The target is small ribosomal subunit protein uS9 from Acidovorax ebreus.

Target sequence: MIGEWNNGTGRRKSSVARVFLKKGSGKITVNGKDIQQYFGRETSIMIAKQPLALTNHVETFDIQINVHGGGESGQAGAARHGITRALIDYDATLKPALSQAGFVTRDAREVERKKVGLHSARRAKQFSKR

Starting antibody Fv, numbered sequentially along each chain: VH: QVQLQESGPGLVKPSETLSLTCTVSGFSIIGRLWHWVRQAPGKGLEWLGVIYDKEMPYYNTPFTSRLTISVDTSKNQFSLKLSSVTAADTAVYYCARMKDGSFHHWGQGTLVTVSS VL: EIVLTQSPDFQSVTPKEKVTITCRASQSVSTYLHWYQQKPDQSPKLLIKHASTLASGIPSRFSGSGSGTDFTLTINSLEAEDAATYYCQQSYNLQTTFGQGTKLEIK

Predicted structure:
Amino acid sequence: MIGEWNNGTGRRKSSVARVFLKKGSGKITVNGKDIQQYFGRETSIMIAKQPLALTNHVETFDIQINVHGGGESGQAGAARHGITRALIDYDATLKPALSQAGFVTRDAREVERKKVGLHSARRAKQFSKR
Amino acid sequence: QVQLQESGPGLVKPSETLSLTCTVSGFSIIGRLWHWVRQAPGKGLEWLGVIYDKEMPYYNTPFTSRLTISVDTSKNQFSLKLSSVTAADTAVYYCARMKDGSFHHWGQGTLVTVSS
Amino acid sequence: EIVLTQSPDFQSVTPKEKVTITCRASQSVSTYLHWYQQKPDQSPKLLIKHASTLASGIPSRFSGSGSGTDFTLTINSLEAEDAATYYCQQSYNLQTTFGQGTKLEIK
Repeated sequence: MIGEWNNGTGRRKSSVARVFLKKGSGKITVNGKDIQQYFGRETSIMIAKQPLALTNHVETFDIQINVHGGGESGQAGAARHGITRALIDYDATLKPALSQAGFVTRDAREVERKKVGLHSARRAKQFSKR
Repeated sequence: QVQLQESGPGLVKPSETLSLTCTVSGFSIIGRLWHWVRQAPGKGLEWLGVIYDKEMPYYNTPFTSRLTISVDTSKNQFSLKLSSVTAADTAVYYCARMKDGSFHHWGQGTLVTVSS
Repeated sequence: EIVLTQSPDFQSVTPKEKVTITCRASQSVSTYLHWYQQKPDQSPKLLIKHASTLASGIPSRFSGSGSGTDFTLTINSLEAEDAATYYCQQSYNLQTTFGQGTKLEIK
């Protein structure tokens, strides 16, 4: 079976990311470059990869990301959002966990005060020590 | 050929810190999920935690206050520290690599006994 | 936390018979359920991944089925070397869990 793409569009501030997944080995490219070469800050790379780690899919796909607009921080957030939507396109049963982690909604200013009855940073604290 | 090897002291005194290292050969530690799993004598498997690359650890809920998992990329190793141990922490400790949700590679396991 | 409950805890089985072990999840795990074999003093060995896919090098007498909350490991025509403890494991979320184990012995 030729690998089929699952896709998602992510947005953060003025940044837009179009994300394409296909079964693979975990290689991630952003605008044609390896993600480690495209983003200068390690935290940007970590932010983009969070949905993959949360769902245990860090080696399931090869991922192509086309981003434009905004700065590196906005592009990393857009990539996270786009990867999240692409994962849900791949397997809709992943949505509850991704939503609880806050990865399904885009900018907090757009969906303000949409707390899930929990102000604990336990999950975020384990993923985002920085 | 991928290999995982646990190393560290086999005896730890109560209230002290259990410290183990898993050495990974044949693979880069970057881009993969690295786990610690333990098994008390005669008991089942108990998942302890995972680390992704070097900065994203996640711990099983009972262990969040005592457990630290870290990575040394220059040595291609990841490590376990479990503080304030008791006899209940006596177990065989395994390091393991998860791929696509399942544990494809396991270390041989190392017994750690907590005893005075 | 997703709790996995295996049944039975223990079974003594005659060679060449069919063995069925079940794993029930406290909530749906889709097909993110895996099976392991562990012999005494050995590390666990992956048997079945994603409910029904046989891992590399595993004999075809092993098979898995199920989705959601109810899963089954089947050993068709048990062999003496299959005496071991069997575990299910879910990877639906980051807090992966194991079942309590099922010990098989040969009569």

All structures and effects on binding here are computed rather than measured, and each ranking reflects how a predicted interface is judged.

## Mutant 1

How does changing light-chain Asn93 to Ile affect the starting design?

Result: The mutant ranks better and becomes the incumbent, the design on which further mutations are made. Both residues hydrogen-bond to target Asn56 through their backbone, so that bond does not need the Asn side chain. The unchanged contact leaves the gain unexplained.

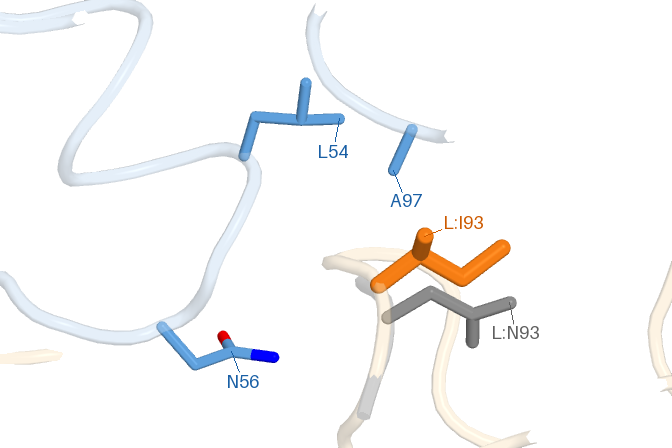
Light-chain Asn93 to Ile, with the old side chain gray, the new one orange, and target Leu54, Asn56 and Ala97 blue. Dashes in these pictures mark polar contacts in a single prediction; only those that persist from model to model count as bonds in the text.

## Mutant 2

What happens with heavy-chain Glu55 to Thr and Pro57 to Ile together?

Result: The pair ranks better and is carried forward. In this CDR-H2 pair, Glu55 grazes target Glu42 and Met46, whereas Thr55 grazes only Met46. Position 57 has no lasting contact before or after. Removing a negative charge near Glu42 may help, but neither mutation can be credited alone.

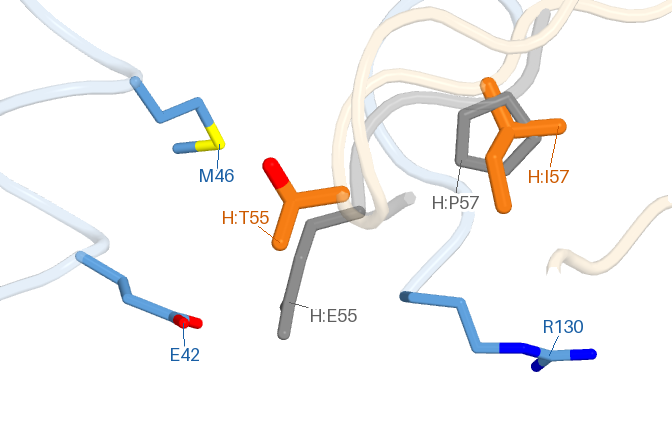
Heavy-chain Glu55 to Thr and Pro57 to Ile near target Glu42, Met46 and Arg130, with the old binder overlaid on the new pose.

## Mutant 3

How does the design fare with heavy-chain Arg32 to Lys and Lys99 to Arg?

Result: It ranks better, and both mutations join the incumbent. Lys32 still rests against target Glu59 but lacks the salt bridge that Arg made, while either residue at 99 only brushes Glu59. Both swaps preserve a positive charge near this acid, and the contacts do not account for the improvement.

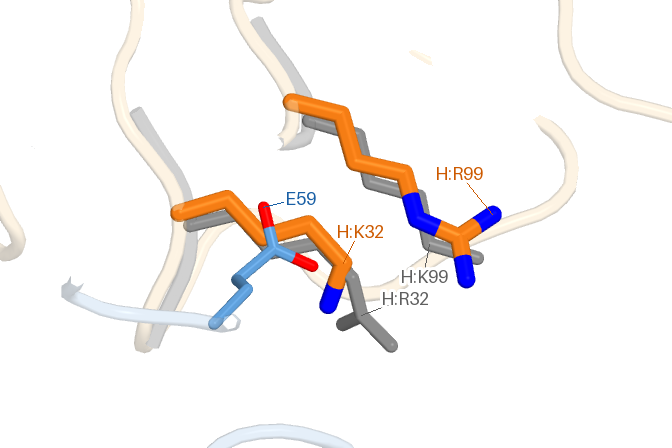
Heavy-chain Arg32 to Lys and Lys99 to Arg beside target Glu59.

## Mutant 4

What follows from changing heavy-chain Arg97 to Phe?

Result: This mutant ranks worse, so Arg97 stays. From CDR-H3, Arg forms a salt bridge with target Glu59, whereas the uncharged Phe ring finds no steady partner. The pose shifts, separating heavy-chain Lys32 from Glu59 and heavy-chain Tyr52 and Asp53 from target Lys49. The Arg97 charge pair probably helps hold the heavy chain in place.

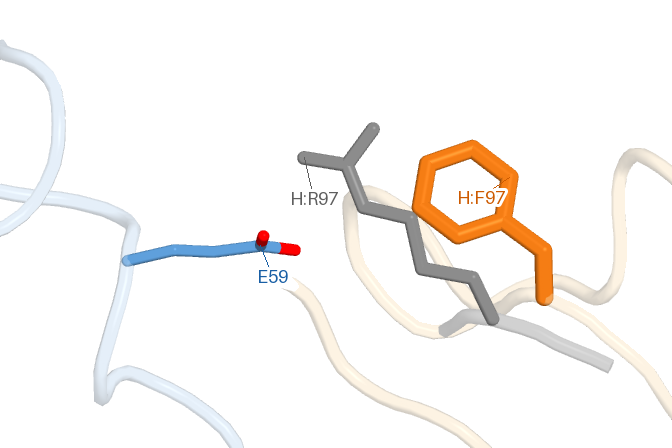
Heavy-chain Arg97 to Phe, shown with target Glu59.

## Mutant 5

Where does heavy-chain Leu33 to Ser, combined with light-chain Gln95 to Leu, rank?

Result: It ranks about level with the incumbent and is not kept. Leu33's packing against target Asn56 and Val58 gives way to a bond from the Ser backbone to Glu59. Unlike Gln95, Leu95 engages the target, touching Val116 and Gly117 and pairing backbones with Val116. The shifted pose loses heavy-chain contacts with target Lys49 and Met46, so gains and losses may cancel.

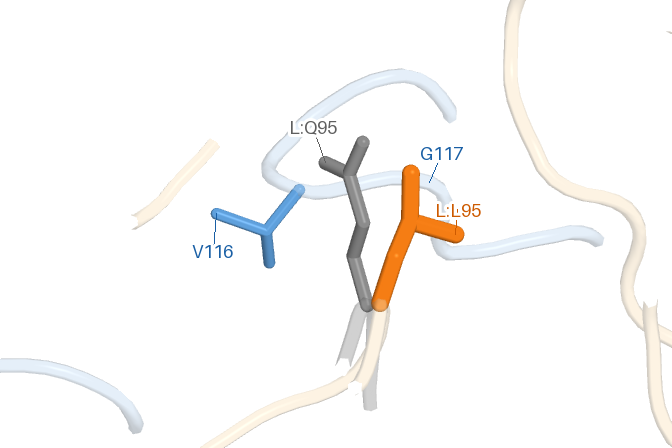
Light-chain Gln95 to Leu near target Val116 and Gly117.

## Mutant 6

What is the effect of heavy-chain Ile30 to Lys?

Result: The ranking is about the same, and the incumbent stands. Neither side chain holds a target contact, which may be why both a hydrophobic and a charged residue fit. The pose moves and heavy-chain Ile57 gains backbone hydrogen bonds with target Ser128 and Lys129, without evident benefit.

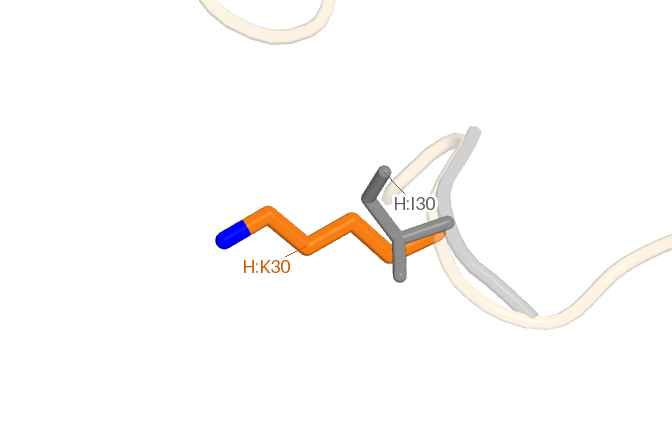
Heavy-chain Ile30 to Lys, with no target residue near enough to draw.

## Mutant 7

How does heavy-chain Leu33 to Asn compare with the incumbent?

Result: The two rank about equally, and Leu33 remains. Asn trades packing against target Asn56 and Val58 for backbone and side-chain hydrogen bonds to Glu59. As the pose adjusts, heavy-chain Asp100 swaps its bond to target Thr60 for a salt bridge with Lys23. This target loop seems to accept either nonpolar packing or neutral polar bonding from position 33.

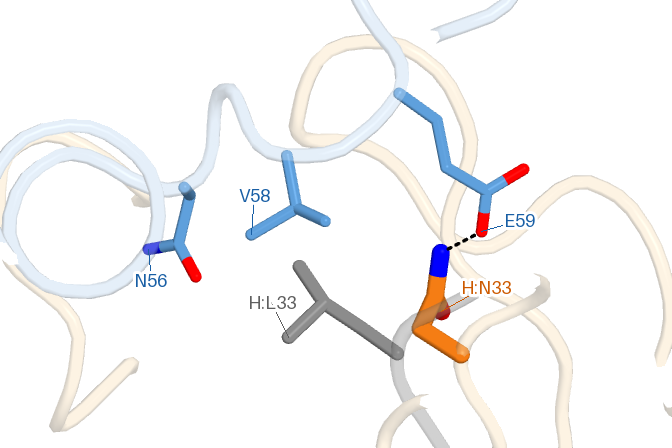
Heavy-chain Leu33 to Asn beside target Asn56, Val58 and Glu59.

## Mutant 8

What do heavy-chain Leu33 to Glu and Tyr52 to Lys do together?

Result: They rank far worse and are dropped. Leu33 and Tyr52 share target Val58 and between them also cover Asn56, Lys49 and Ala53. The mutant docks differently, with Glu33 against target Gly3, Glu4 and Trp5, and Lys52 bonded to Trp5 and Asp89. Charged side chains probably suit the nonpolar Ala53 and Val58 poorly, though the two mutations' effects cannot be separated.

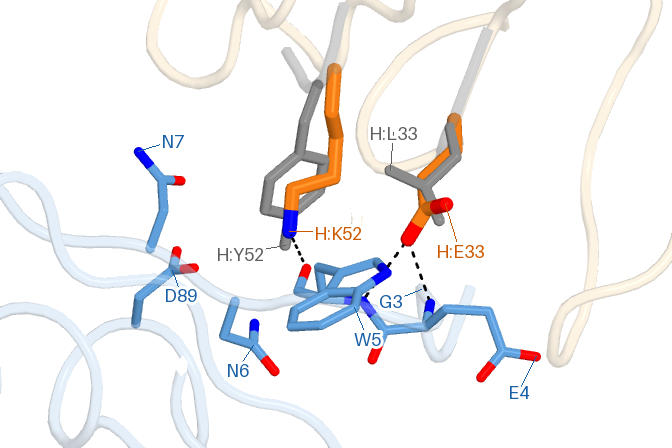
Heavy-chain Leu33 to Glu and Tyr52 to Lys near target Gly3, Glu4, Trp5 and Asp89, with the old binder overlaid on the new pose.

## Mutant 9

How do heavy-chain Gly31 to Tyr and Thr55 to Gly fare?

Result: The combination ranks worse, leaving the incumbent in place. Gly31 skims target Val58 and Glu59, while the larger Tyr reaches Gln36 to pack and hydrogen-bond. Position 55 makes only glancing contacts either way. In the shifted pose, heavy-chain Asp53 loses its salt bridge with target Lys49. That loss, or a more flexible CDR-H2, may outweigh the new contacts.

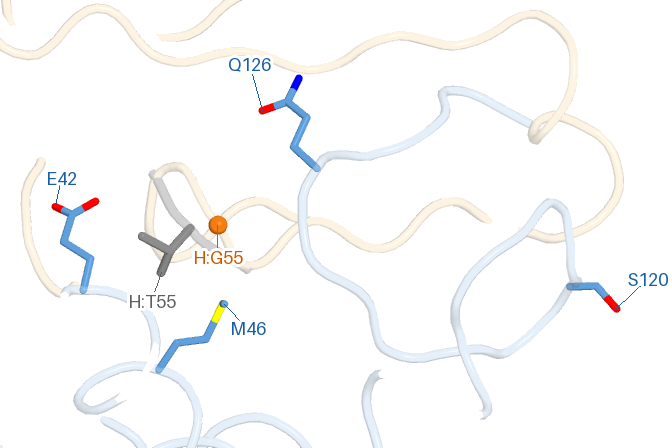
Heavy-chain Thr55 to Gly with target Glu42, Met46, Ser120 and Gln126.

## Mutant 10

What comes of changing light-chain Tyr32 to Arg?

Result: The design ranks far worse, and Tyr32 is retained. This CDR-L1 ring lies against target His57 and Leu94 and hydrogen-bonds to His57 and Asp91. Arg keeps His57 and bonds to the backbone of target Thr55 and Asn56, but misses Asp91 and Leu94. The pose shifts, also breaking the bond from light-chain Ser30 to target Thr93. Losing the hold around Asp91 is a plausible cause.

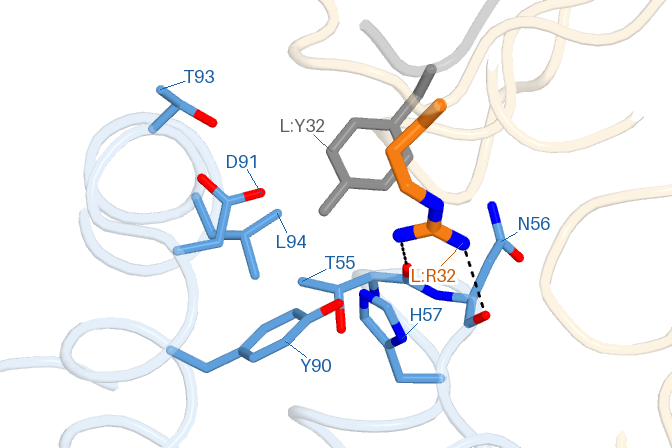
Light-chain Tyr32 to Arg among target Thr55, Asn56, His57, Asp91 and Leu94.

## Mutant 11

Where does heavy-chain Ser102 to Ile place the design?

Result: It ranks better and takes over as the incumbent. Neither residue makes a stable target contact, but nearby heavy-chain Arg99 now packs against target Glu59. The benefit may be indirect, with the bulkier, branched Ile influencing the shape of CDR-H3.

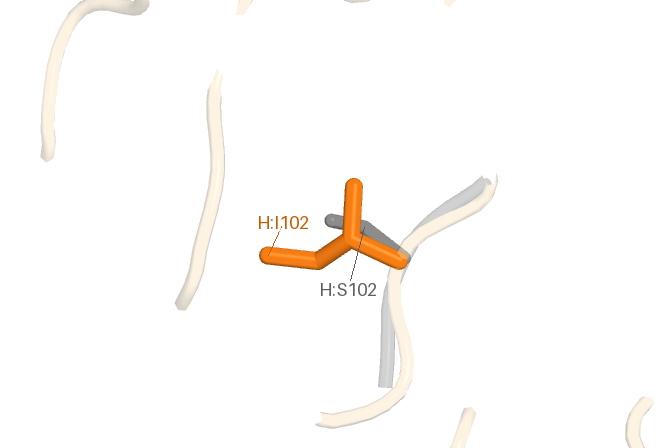
Heavy-chain Ser102 to Ile, with no target residue within drawing range.

## Mutant 12

What happens when heavy-chain Asp100 to Ser accompanies light-chain Ser30 to Glu?

Result: This pair ranks far worse and is set aside. In the incumbent, Asp100 hydrogen-bonds to target Thr60, and Ser30 both touches and bonds to target Thr93. The mutant cannot be placed reliably on the target, so its contacts are unknown. Disturbing both threonine bonds may be responsible, but either mutation could dominate.

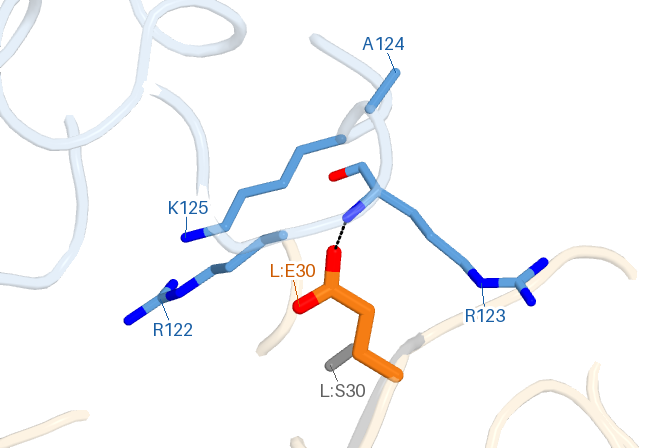
Light-chain Ser30 to Glu with target Arg122, Arg123, Ala124 and Lys125, the old binder overlaid on the new pose.

## Mutant 13

How does heavy-chain Gly31 to Tyr perform alongside heavy-chain Leu33 to Ser?

Result: The ranking hardly moves, and neither mutation is adopted. Tyr31 reaches target Gln36, while Ser33 replaces packing against Val58 with a backbone bond to Glu59. The pose shifts, bringing heavy-chain Ile57 to target Ser120 and Phe127 but parting heavy-chain Tyr52 from Lys49. Since Tyr31 is tolerated here, Gly55 may have been the liability in mutant 9, although the backgrounds differ.

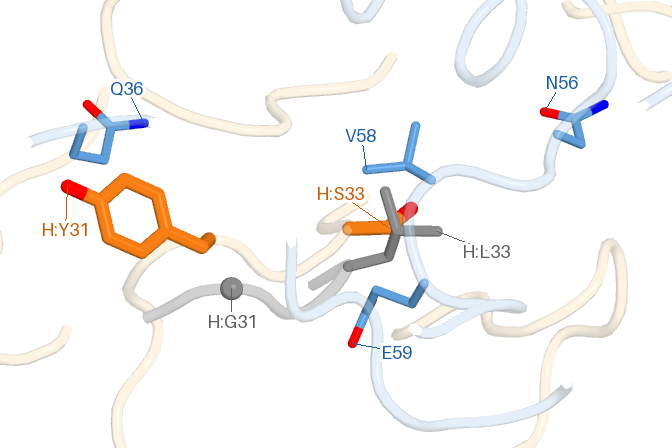
Heavy-chain Gly31 to Tyr and Leu33 to Ser near target Gln36, Asn56, Val58 and Glu59.

## Mutant 14

What is the outcome of heavy-chain Thr55 to Asp with Arg99 to Lys?

Result: The mutant ranks roughly even with the incumbent, which stays. Lys99 lies against target Glu59 just as Arg does. Asp55 puts a negative charge close to target Glu42, which Thr only grazes. Any repulsion may be offset in the shifted pose, where heavy-chain Ile57 and Tyr59 meet target Ala121.

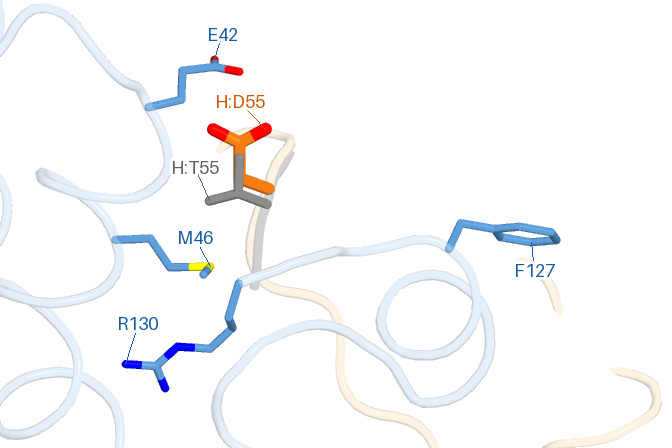
Heavy-chain Thr55 to Asp with target Glu42, Met46, Phe127 and Arg130.

## Mutant 15

How do heavy-chain Met56 to Ile and light-chain Tyr32 to Lys rank?

Result: They rank about the same as the incumbent and are not carried forward. Ile56 covers the same helical patch as Met: target Met46, Lys49, Gln50 and Ala53. Lys32 gives up target His57 and Leu94 but forms a salt bridge with Asp91. Keeping that partner may explain the contrast with Arg32 in mutant 10, though Lys is not tested alone.

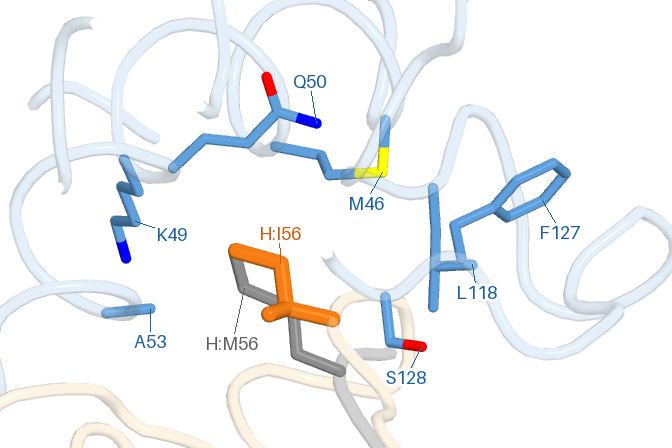
Heavy-chain Met56 to Ile against target Met46, Lys49, Gln50 and Ala53.

## The final design

Mutant 11 is the best overall and ranks far better than the start, with a confidently predicted interface. It carries light-chain Asn93 to Ile and heavy-chain Arg32 to Lys, Glu55 to Thr, Pro57 to Ile, Lys99 to Arg and Ser102 to Ile.

Final sequence: VH: QVQLQESGPGLVKPSETLSLTCTVSGFSIIGKLWHWVRQAPGKGLEWLGVIYDKTMIYYNTPFTSRLTISVDTSKNQFSLKLSSVTAADTAVYYCARMRDGIFHHWGQGTLVTVSS VL: EIVLTQSPDFQSVTPKEKVTITCRASQSVSTYLHWYQQKPDQSPKLLIKHASTLASGIPSRFSGSGSGTDFTLTINSLEAEDAATYYCQQSYILQTTFGQGTKLEIK

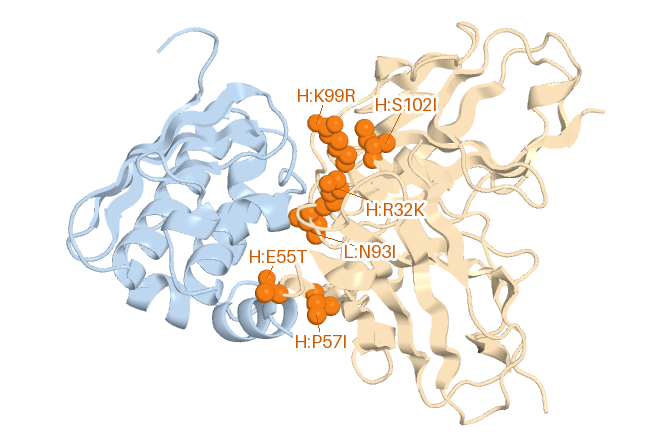
The final complex, with the target pale blue, the binder pale orange and side chains that differ from the start as orange spheres.

## What this target wants

The predictions favor a binder centered on the target loop from Asn56 to Thr60. Basic heavy-chain residues at 32, 97 and 99 surround target Glu59, with Arg97 supplying the salt bridge, while heavy-chain Asp100 hydrogen-bonds to Thr60. Heavy-chain position 33 tolerates Leu or a small, neutral polar residue.

Along the neighboring target helix, the favored heavy chain offers aromatic Tyr52 to Lys49 and nearby Val58, acidic Asp53 to Lys49, and a hydrophobic Met or Ile at 56. In the light chain, position 32 appears to need a side chain that reaches target Asp91, as Tyr and Lys do. Light-chain Ser30 and Tyr92 hold target Thr93, and the backbone at light-chain 91 and 93 bonds to target Asn56.

The predictions disfavor Phe at heavy-chain 97, Arg at light-chain 32, and three pairings: heavy-chain Glu33 with Lys52, heavy-chain Tyr31 with Gly55, and heavy-chain Ser100 with light-chain Glu30. Shifted poses that add contacts with the target's C-terminal stretch bring no predicted gain in binding, so preserving the central contacts takes priority.